# Designing a nanobody against a cyanobacterial SH3 domain-containing protein

The target is an SH3 domain-containing protein from Cyanophyceae.

Target sequence: MNAPVKVRVIEAYTTPYPNPVKFEVGEQVSLGQRDDEYPGWIWVTASGGKEGWAPEVLLDIDASGSRATALETYSARELNTHEEEILTVYRELNEWYWVCNADGQMGWVPIKTVTRL

Starting nanobody, numbered sequentially: QVQLQESGGGLVQPGGSLRLSCAASGFTSSNIIVGWFRQAPGKEREFVAASYSSYGFTNYADSVKGRFTISTDNAKNTVYLQMNSLNSGDTAVYYCAAMKPRPYVRLTESDFAYWGQGTQVTVSS

Predicted complex (target, then binder):
Amino acid sequence: MNAPVKVRVIEAYTTPYPNPVKFEVGEQVSLGQRDDEYPGWIWVTASGGKEGWAPEVLLDIDASGSRATALETYSARELNTHEEEILTVYRELNEWYWVCNADGQMGWVPIKTVTRL
Amino acid sequence: QVQLQESGGGLVQPGGSLRLSCAASGFTSSNIIVGWFRQAPGKEREFVAASYSSYGFTNYADSVKGRFTISTDNAKNTVYLQMNSLNSGDTAVYYCAAMKPRPYVRLTESDFAYWGQGTQVTVSS
């Protein structure tokens, strides 16, 4: 069995979005702004009114540009981290890792805040 | 169009309390991160606290956790910083600051685009 990829936190990260947006494959969402500095992210409002950033590549945007259908299930959950913490990596998207911490919590962390072991 | 105005600073004894206010205009309250920074004489401006009022969550610097509480009155577009158990290390100019949501945010000075004029807090023994 291959060993999972592990990283060590070199810079603590605190999420500005502690109530993350989520959507299911096939769900229609409303679209907001893109970011002028970080391409590939778009603001979405999912059913139930939660808002947050999602990778644009996960969305089939309609002709108006104001709505989209989700191409896959997604959660914007981010983890708060502390220096020297060890995390297990499961996915990489748009310079973020989807990770699991020692307490079994899962979420996104910025790649630039960690280093590979 | 975004404007921030702090108030509520002043002179207080050690162990005392103050409540700072930040009146904001030009925002929609649901999509704005509002924070407090402070700058002591001869020091760099440092993060104190931030609020996502639309999400009901807060973030605090370690040096103020348990002593400071950030809160919001959305009807008045006002963010408050309740400061308790003040000590001489809390003497500084306190700034209200705001940013729009970004895909990557560190809650550091460089992430905040809008700043108030500052309000002086002095803790005098």
């Amino acid at each position: 069995m291959n060993a999972p990829v592990k990283v060590r936190v070199i810079e603590a990260y605190t999420t500005p979005y502690p109530n993350p947006v989520k959507f299911e494959v096939g769900e229609q969402v409303s679209l907001g702004q893109r970011d002028d500095e970080y391409p590939g992210w778009i603001w979405v409002t999912a059913s139930g009114g939660k808002e947050g950033w999602a990778p644009e590549v996960l969305l089939d945007i309609d002709a108006s540009g104001s709505r989209a259908t989700a191409l896959e299930t997604y959660s914007a959950r981010e983890l708060n981290t502390h220096e020297e913490e060890i995390l297990t990596v499961y996915r990489e998207l748009n310079e973020w890792y989807w990770v699991c911490n020692a307490d079994g919590q899962m979420g996104w962390v910025p790649i630039k805040t960690v280093t590979r072991l | 169009q975004v404007q921030l105005q702090e108030s509520g600073g002043g002179l207080v004894q050690p162990g005392g309390s103050l409540r700072l206010s930040c009146a904001a205009s030009g925002f929609t309250s649901s999509n704005i991160i509002v924070g407090w920074f402070r700058q002591a004489p001869g020091k760099e401006r440092e993060f104190v606290a931030a609020s996502y009022s639309s999400y009901g969550f807060t973030n605090y610097a370690d040096s103020v956790k348990g002593r400071f509480t950030i809160s919001t009155d959305n009807a008045k577009n006002t963010v408050y910083l309740q400061m308790n158990s003040l000590n001489s290390g809390d003497t500084a100019v306190y700034y209200c600051a705001a940013m729009k949501p970004r895909p990557y945010v560190r809650l550091t000075e460089s992430d905040f685009a809008y700043w108030g004029q500052g309000t002086q807090v002095t803790v005098s023994s």

All structures are computed rather than measured, and every outcome rests on a prediction model's score for the interface.

## Variant 1

Problem: What do the nanobody mutations F57G in CDR2 and R106Y in CDR3 do?

Solution: The variant scores below the starting design, our first baseline, and has no reliable pose. Glycine removes the ring that rested on target P18, a possible cost, while R106 only grazed target E11.

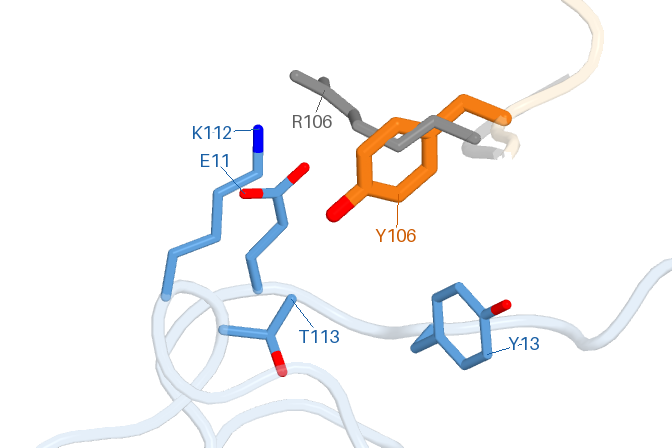
R106Y near target E11, Y13 and K112, with the old side chain gray, the new one orange and target residues blue. Dashes in these pictures mark polar contacts in a single prediction; a bond that most other predictions lack is treated as absent in the text.

## Variant 2

Problem: How do the aromatic swaps Y52W (CDR2) and Y104F (CDR3) fare?

Solution: They underperform in silico, leaving the pose uncertain. Nanobody Y52 lay against target P16 and Y17, and Y104 among target Y13, Y38, W96, P110 and K112. Extra bulk at 52 or the missing hydroxyl at 104 could be responsible.

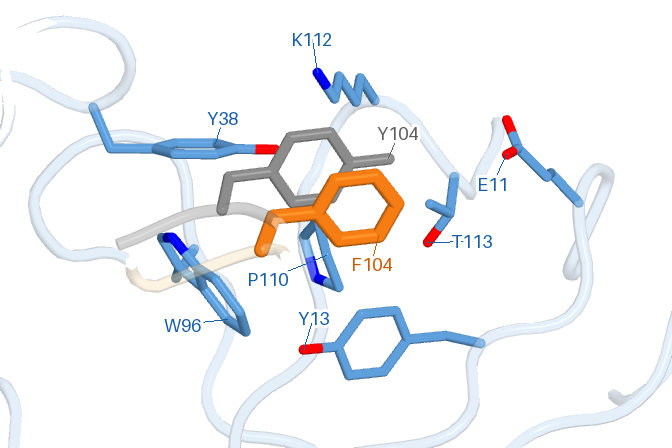
Y104F with target Y13, Y38, W96 and P110.

## Variant 3

Problem: What follows from K100R and P103K in CDR3?

Solution: The variant is predicted to bind more tightly and becomes the baseline. Nanobody K103 keeps proline's packing on target D35, Y38, W41 and W53, adding target W96, a backbone hydrogen bond to D35 and a salt bridge with E78. Lysine plausibly suits this aromatic, acidic pocket, though R100, with no steady contact, may contribute.

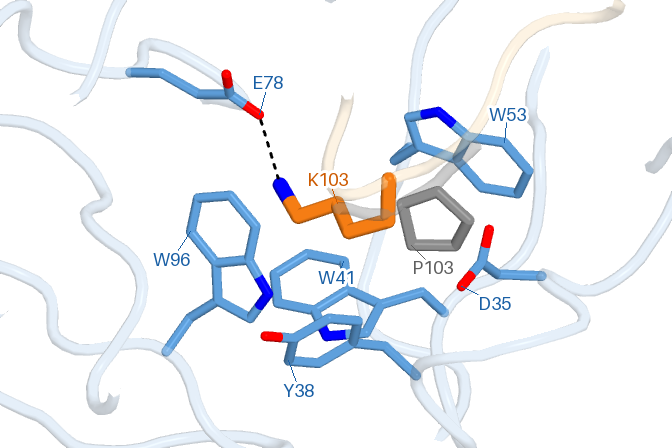
P103K with target D35, W53, E78 and W96.

## Variant 4

Problem: What happens with R102K and K103H?

Solution: The pair is predicted to be deleterious, and no dependable pose emerges. Nanobody R102 formed salt bridges with target D36 and E37. Lysine retains that charge, whereas the shorter, mostly neutral histidine at 103 may forfeit the bridge to target E78.

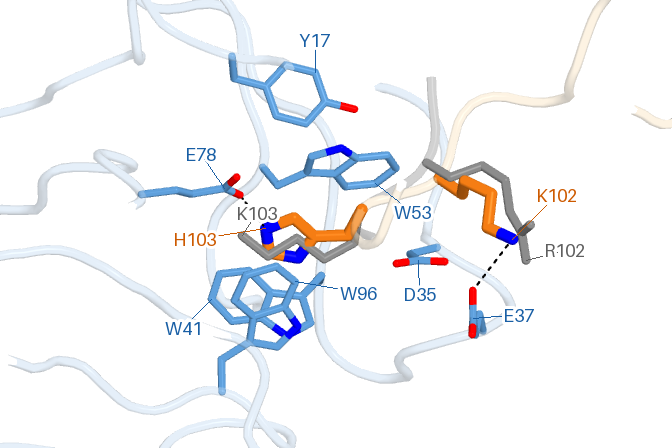
K103H and R102K with target D35, E37 and E78.

## Variant 5

Problem: How does the nanobody respond to R102Y and Y104G?

Solution: It scores far below the baseline, with its placement unresolved. Tyrosine cannot form the salt bridges of 102, and glycine removes both the ring at 104 and its hydrogen bond to target E11. Either loss could matter.

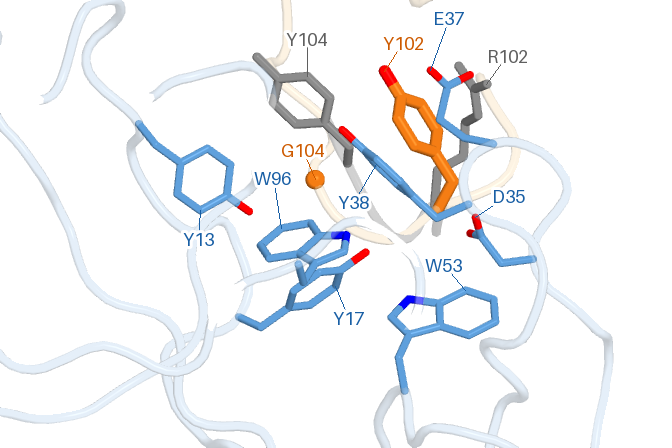
Y104G and R102Y with target Y13, E37 and Y38.

## Variant 6

Problem: What is the effect of S54A and Y55R in CDR2, with R102K?

Solution: The variant outperforms the baseline in silico and replaces it. Nanobody Y55 had only skimmed the target; R55 lies against target Y17 and W43 and pairs with E51, a possible source of the gain. A54 makes no steady contact, and K102 keeps the bridge to target E37 but loses D36.

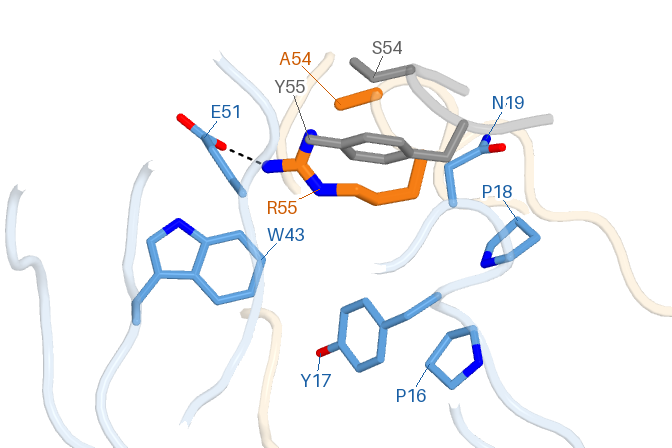
Y55R and S54A with target Y17, W43 and E51.

## Variant 7

Problem: What do F57L, Y104D and R106Y do together?

Solution: Predicted binding is much weaker, with no settled pose. Nanobody F57 covered target T15, P16 and P18, and R106 bridged to target E37. Besides disturbing these, the variant replaces the ring at 104 with a negative charge that may repel target E11.

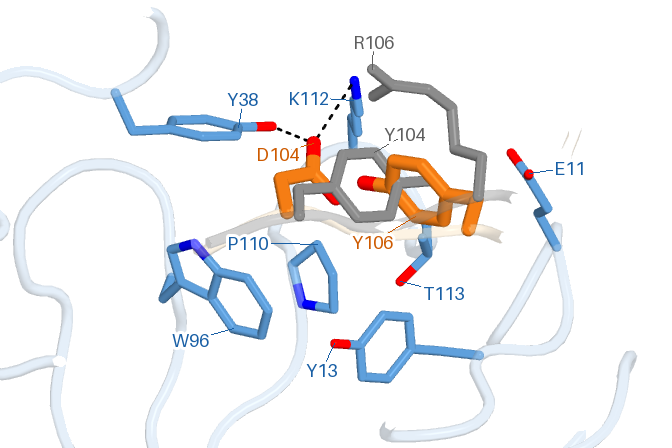
Y104D and R106Y with target E11, Y13 and Y38.

## Variant 8

Problem: How do N59V (CDR2) and R106E compare with the baseline?

Solution: They are far inferior by the score. Position 59 had little contact to lose. Charge reversal at 106 seems the likelier cause: the bridge to target E37 disappears, glutamate sits near target E11, and nanobody Y104 loses its hydrogen bond there.

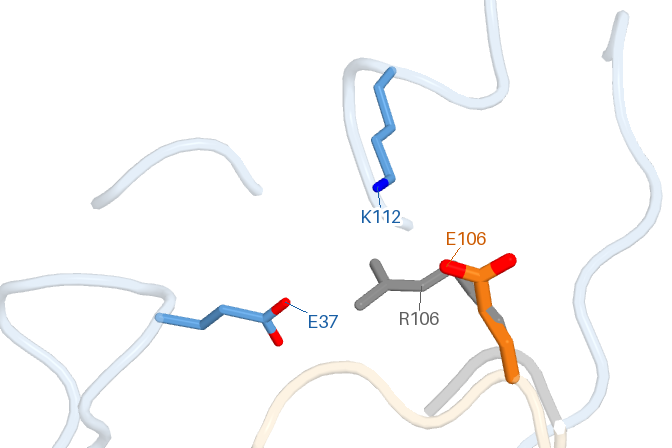
R106E with target E37 and K112.

## Variant 9

Problem: What comes of F57Y and R106N?

Solution: The variant scores far below the baseline. Nanobody Y57 keeps target P16 and P18 but loses T15. N106 hydrogen-bonds to target E11, yet neither it nor nanobody K102 now bridges to target E37, which may outweigh the new bond.

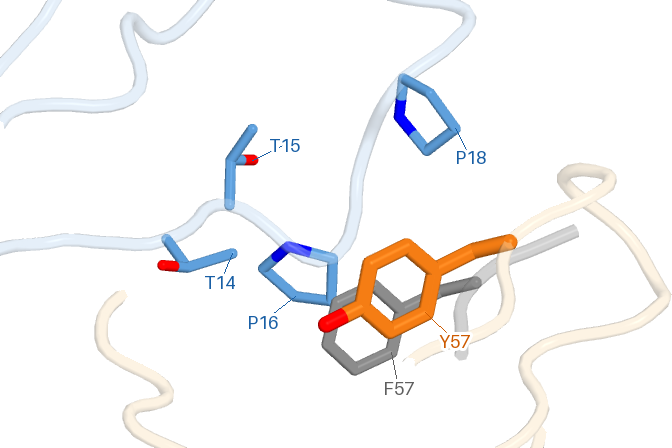
F57Y with target T15, P16 and P18.

## Variant 10

Problem: What results from R55Y, K103H and V105S?

Solution: The combination is predicted to be strongly deleterious, and the pose is unreliable. It removes the charges that paired with target E51 and E78, and puts polar serine where valine touched target P16. Their separate costs are unknown.

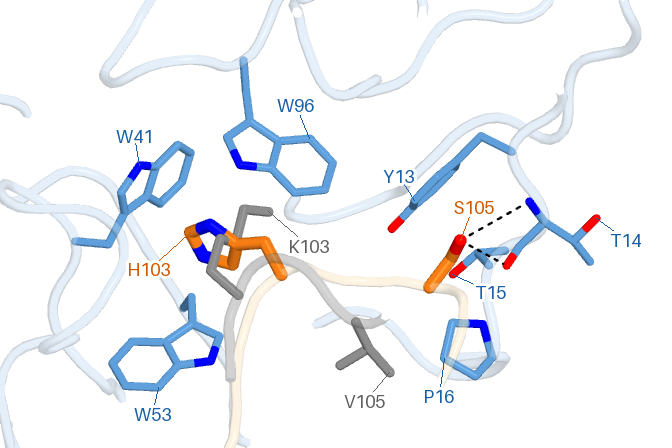
K103H and V105S with target P16, W41 and W53.

## Variant 11

Problem: How do Y52W and R55A fare in CDR2?

Solution: They underperform by a wide margin in silico. Nanobody W52 keeps target Y17 and gains W43, but A55 merely brushes target P18. The larger ring apparently cannot make up for arginine's packing and its bridge to target E51.

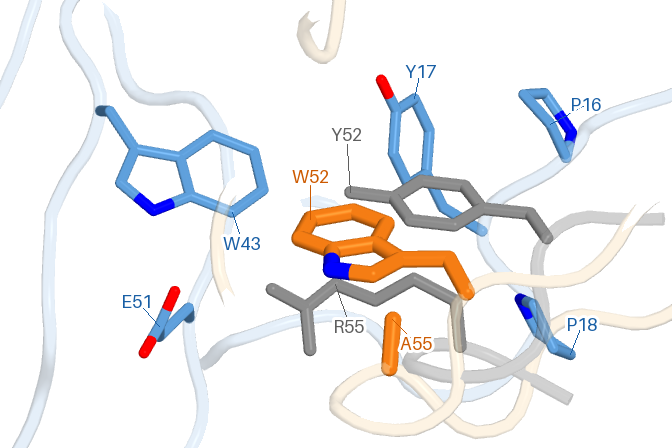
R55A and Y52W with target Y17, W43 and E51.

## Variant 12

Problem: What do K103P and Y104M do at the CDR3 tip?

Solution: Binding is predicted to be much weaker, and the model finds no convincing pose. Proline gives up the salt bridge to target E78, while methionine offers neither a ring for target Y13 and Y38 nor a hydroxyl for E11.

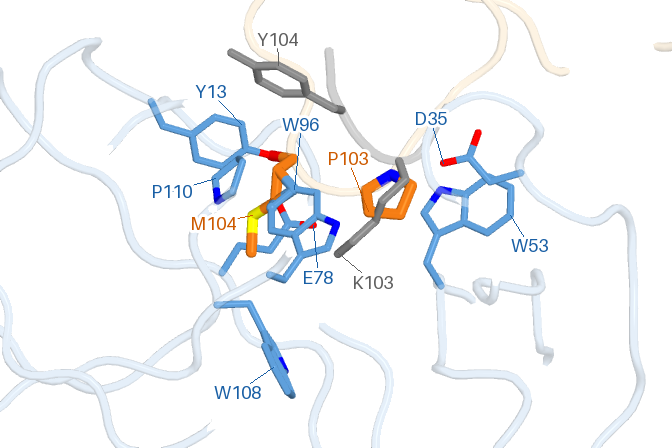
Y104M and K103P with target Y13, W53 and E78.

## Variant 13

Problem: What is the outcome of K103R and R106S?

Solution: The variant is inferior by the score. Nanobody R103 reproduces lysine's contacts, whereas S106 loses the bridge to target E37 and makes no lasting contact. That loss may matter, as may arginine's bulkier tip.

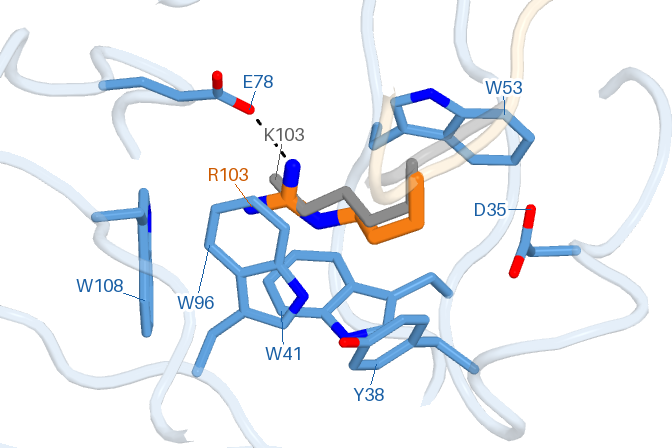
K103R with target D35, W53 and E78.

## Variant 14

Problem: What happens with Y52F, Y104W and R106K?

Solution: Together they are predicted to be neutral, so the baseline stays. Nanobody F52 still meets target Y17. W104 loses the hydrogen bond to target E11 but adds packing on W96 and K112, while K106 loses the bridge to target E37. Gains and losses may cancel.

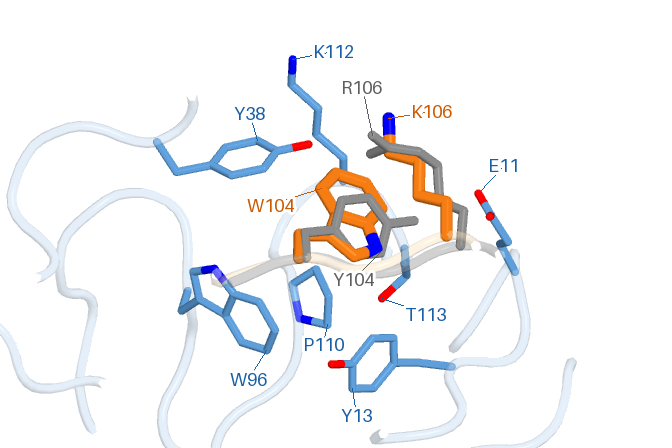
Y104W and R106K with target E11, W96 and K112.

## Variant 15

Problem: How does F57L combine with Y104K?

Solution: The variant scores far below the baseline and lacks a trustworthy pose. Both mutations remove rings, which probably fit target P16 and P18 (at 57) and target Y13, Y38 and P110 (at 104) better than these replacements do.

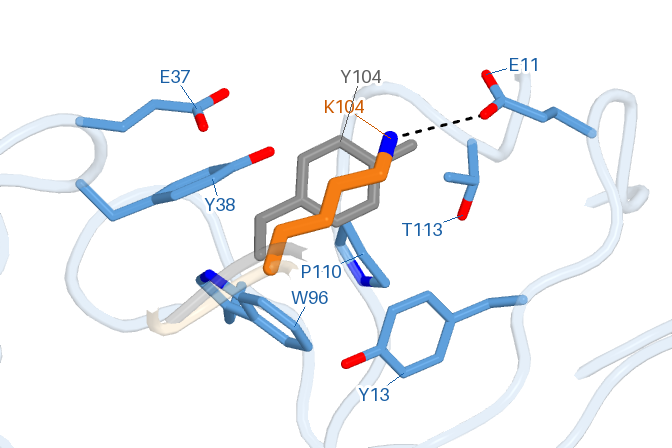
Y104K with target Y13, Y38 and P110.

## Variant 16

Problem: What follows from I32V in CDR1 and R55Q?

Solution: The variant is predicted to bind much more tightly and becomes the baseline. Nanobody Q55 gives up the salt bridge and target W43 but stays on Y17. Its backbone hydrogen-bonds to target N19, and it also bonds to the backbone of target E51. These bonds may suit the site better than charge does, although V32, without steady target contact, could help indirectly.

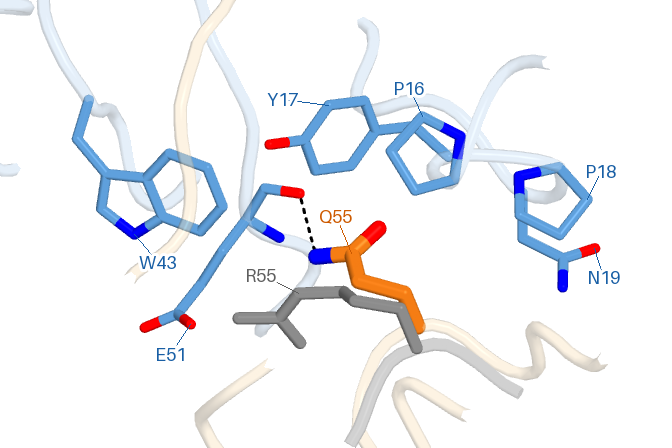
R55Q with target Y17, N19 and E51.

## Variant 17

Problem: What is the effect of F57Y and K103M?

Solution: The variant underperforms in silico. Nanobody Y57 keeps phenylalanine's contacts, and M103 keeps lysine's packing and backbone bond but cannot pair with target E78. This suggests that the charge matters, though the added hydroxyl at 57 may also cost something.

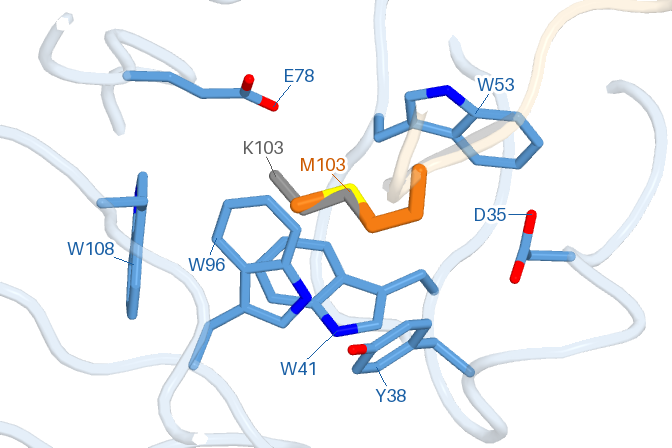
K103M with target W41, W53 and E78.

## Variant 18

Problem: How do V32I and K103R fare?

Solution: They score below the baseline, which is retained. Nanobody R103 again matches lysine's contacts, and I32 has no steady ones, but its neighbor I33 loses target P16. The contacts do not clearly explain the decline.

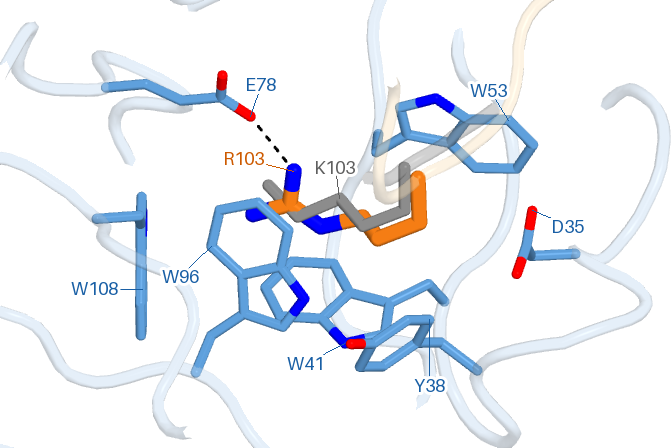
K103R with target D35, E78 and W96.

## What the target wants

Variant 16 is the best design. It carries I32V, S54A, Y55Q, K100R, R102K and P103K, scores far above the start and has a confidently predicted interface.

Final sequence: QVQLQESGGGLVQPGGSLRLSCAASGFTSSNVIVGWFRQAPGKEREFVAASYSAQGFTNYADSVKGRFTISTDNAKNTVYLQMNSLNSGDTAVYYCAAMRPKKYVRLTESDFAYWGQGTQVTVSS

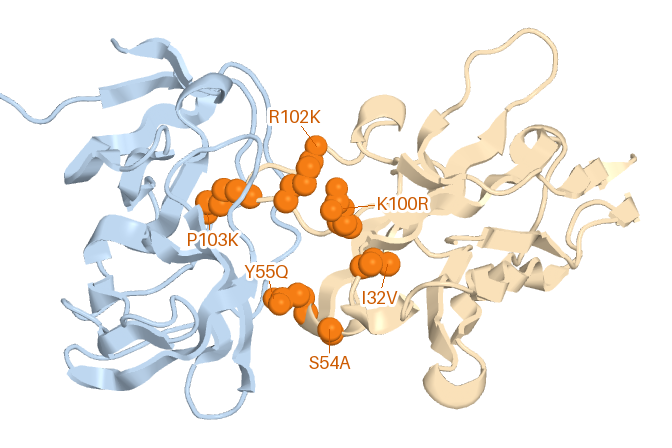
The final complex, with the target pale blue, the nanobody pale orange and side chains that differ from the start as orange spheres.

In CDR3, the predictions favor lysine at 103, lying among target Y38, W41, W53 and W96 and pairing with E78. They favor an aromatic at 104, against target Y13, Y38 and P110: tyrosine, or possibly tryptophan. Lysine or arginine suits 102, whose backbone bonds to target Y17.

Along target T15 to N19, the preferred nanobody has phenylalanine at 57, tyrosine or perhaps phenylalanine at 52, hydrogen-bonding glutamine at 55, and hydrophobic I33 and V105 against target P16.

The predictions argue against removing the rings at 57 or 104, replacing K103, shrinking 55 to alanine, or making 106 neutral or acidic. Because every variant combines mutations, each single-position preference remains an inference.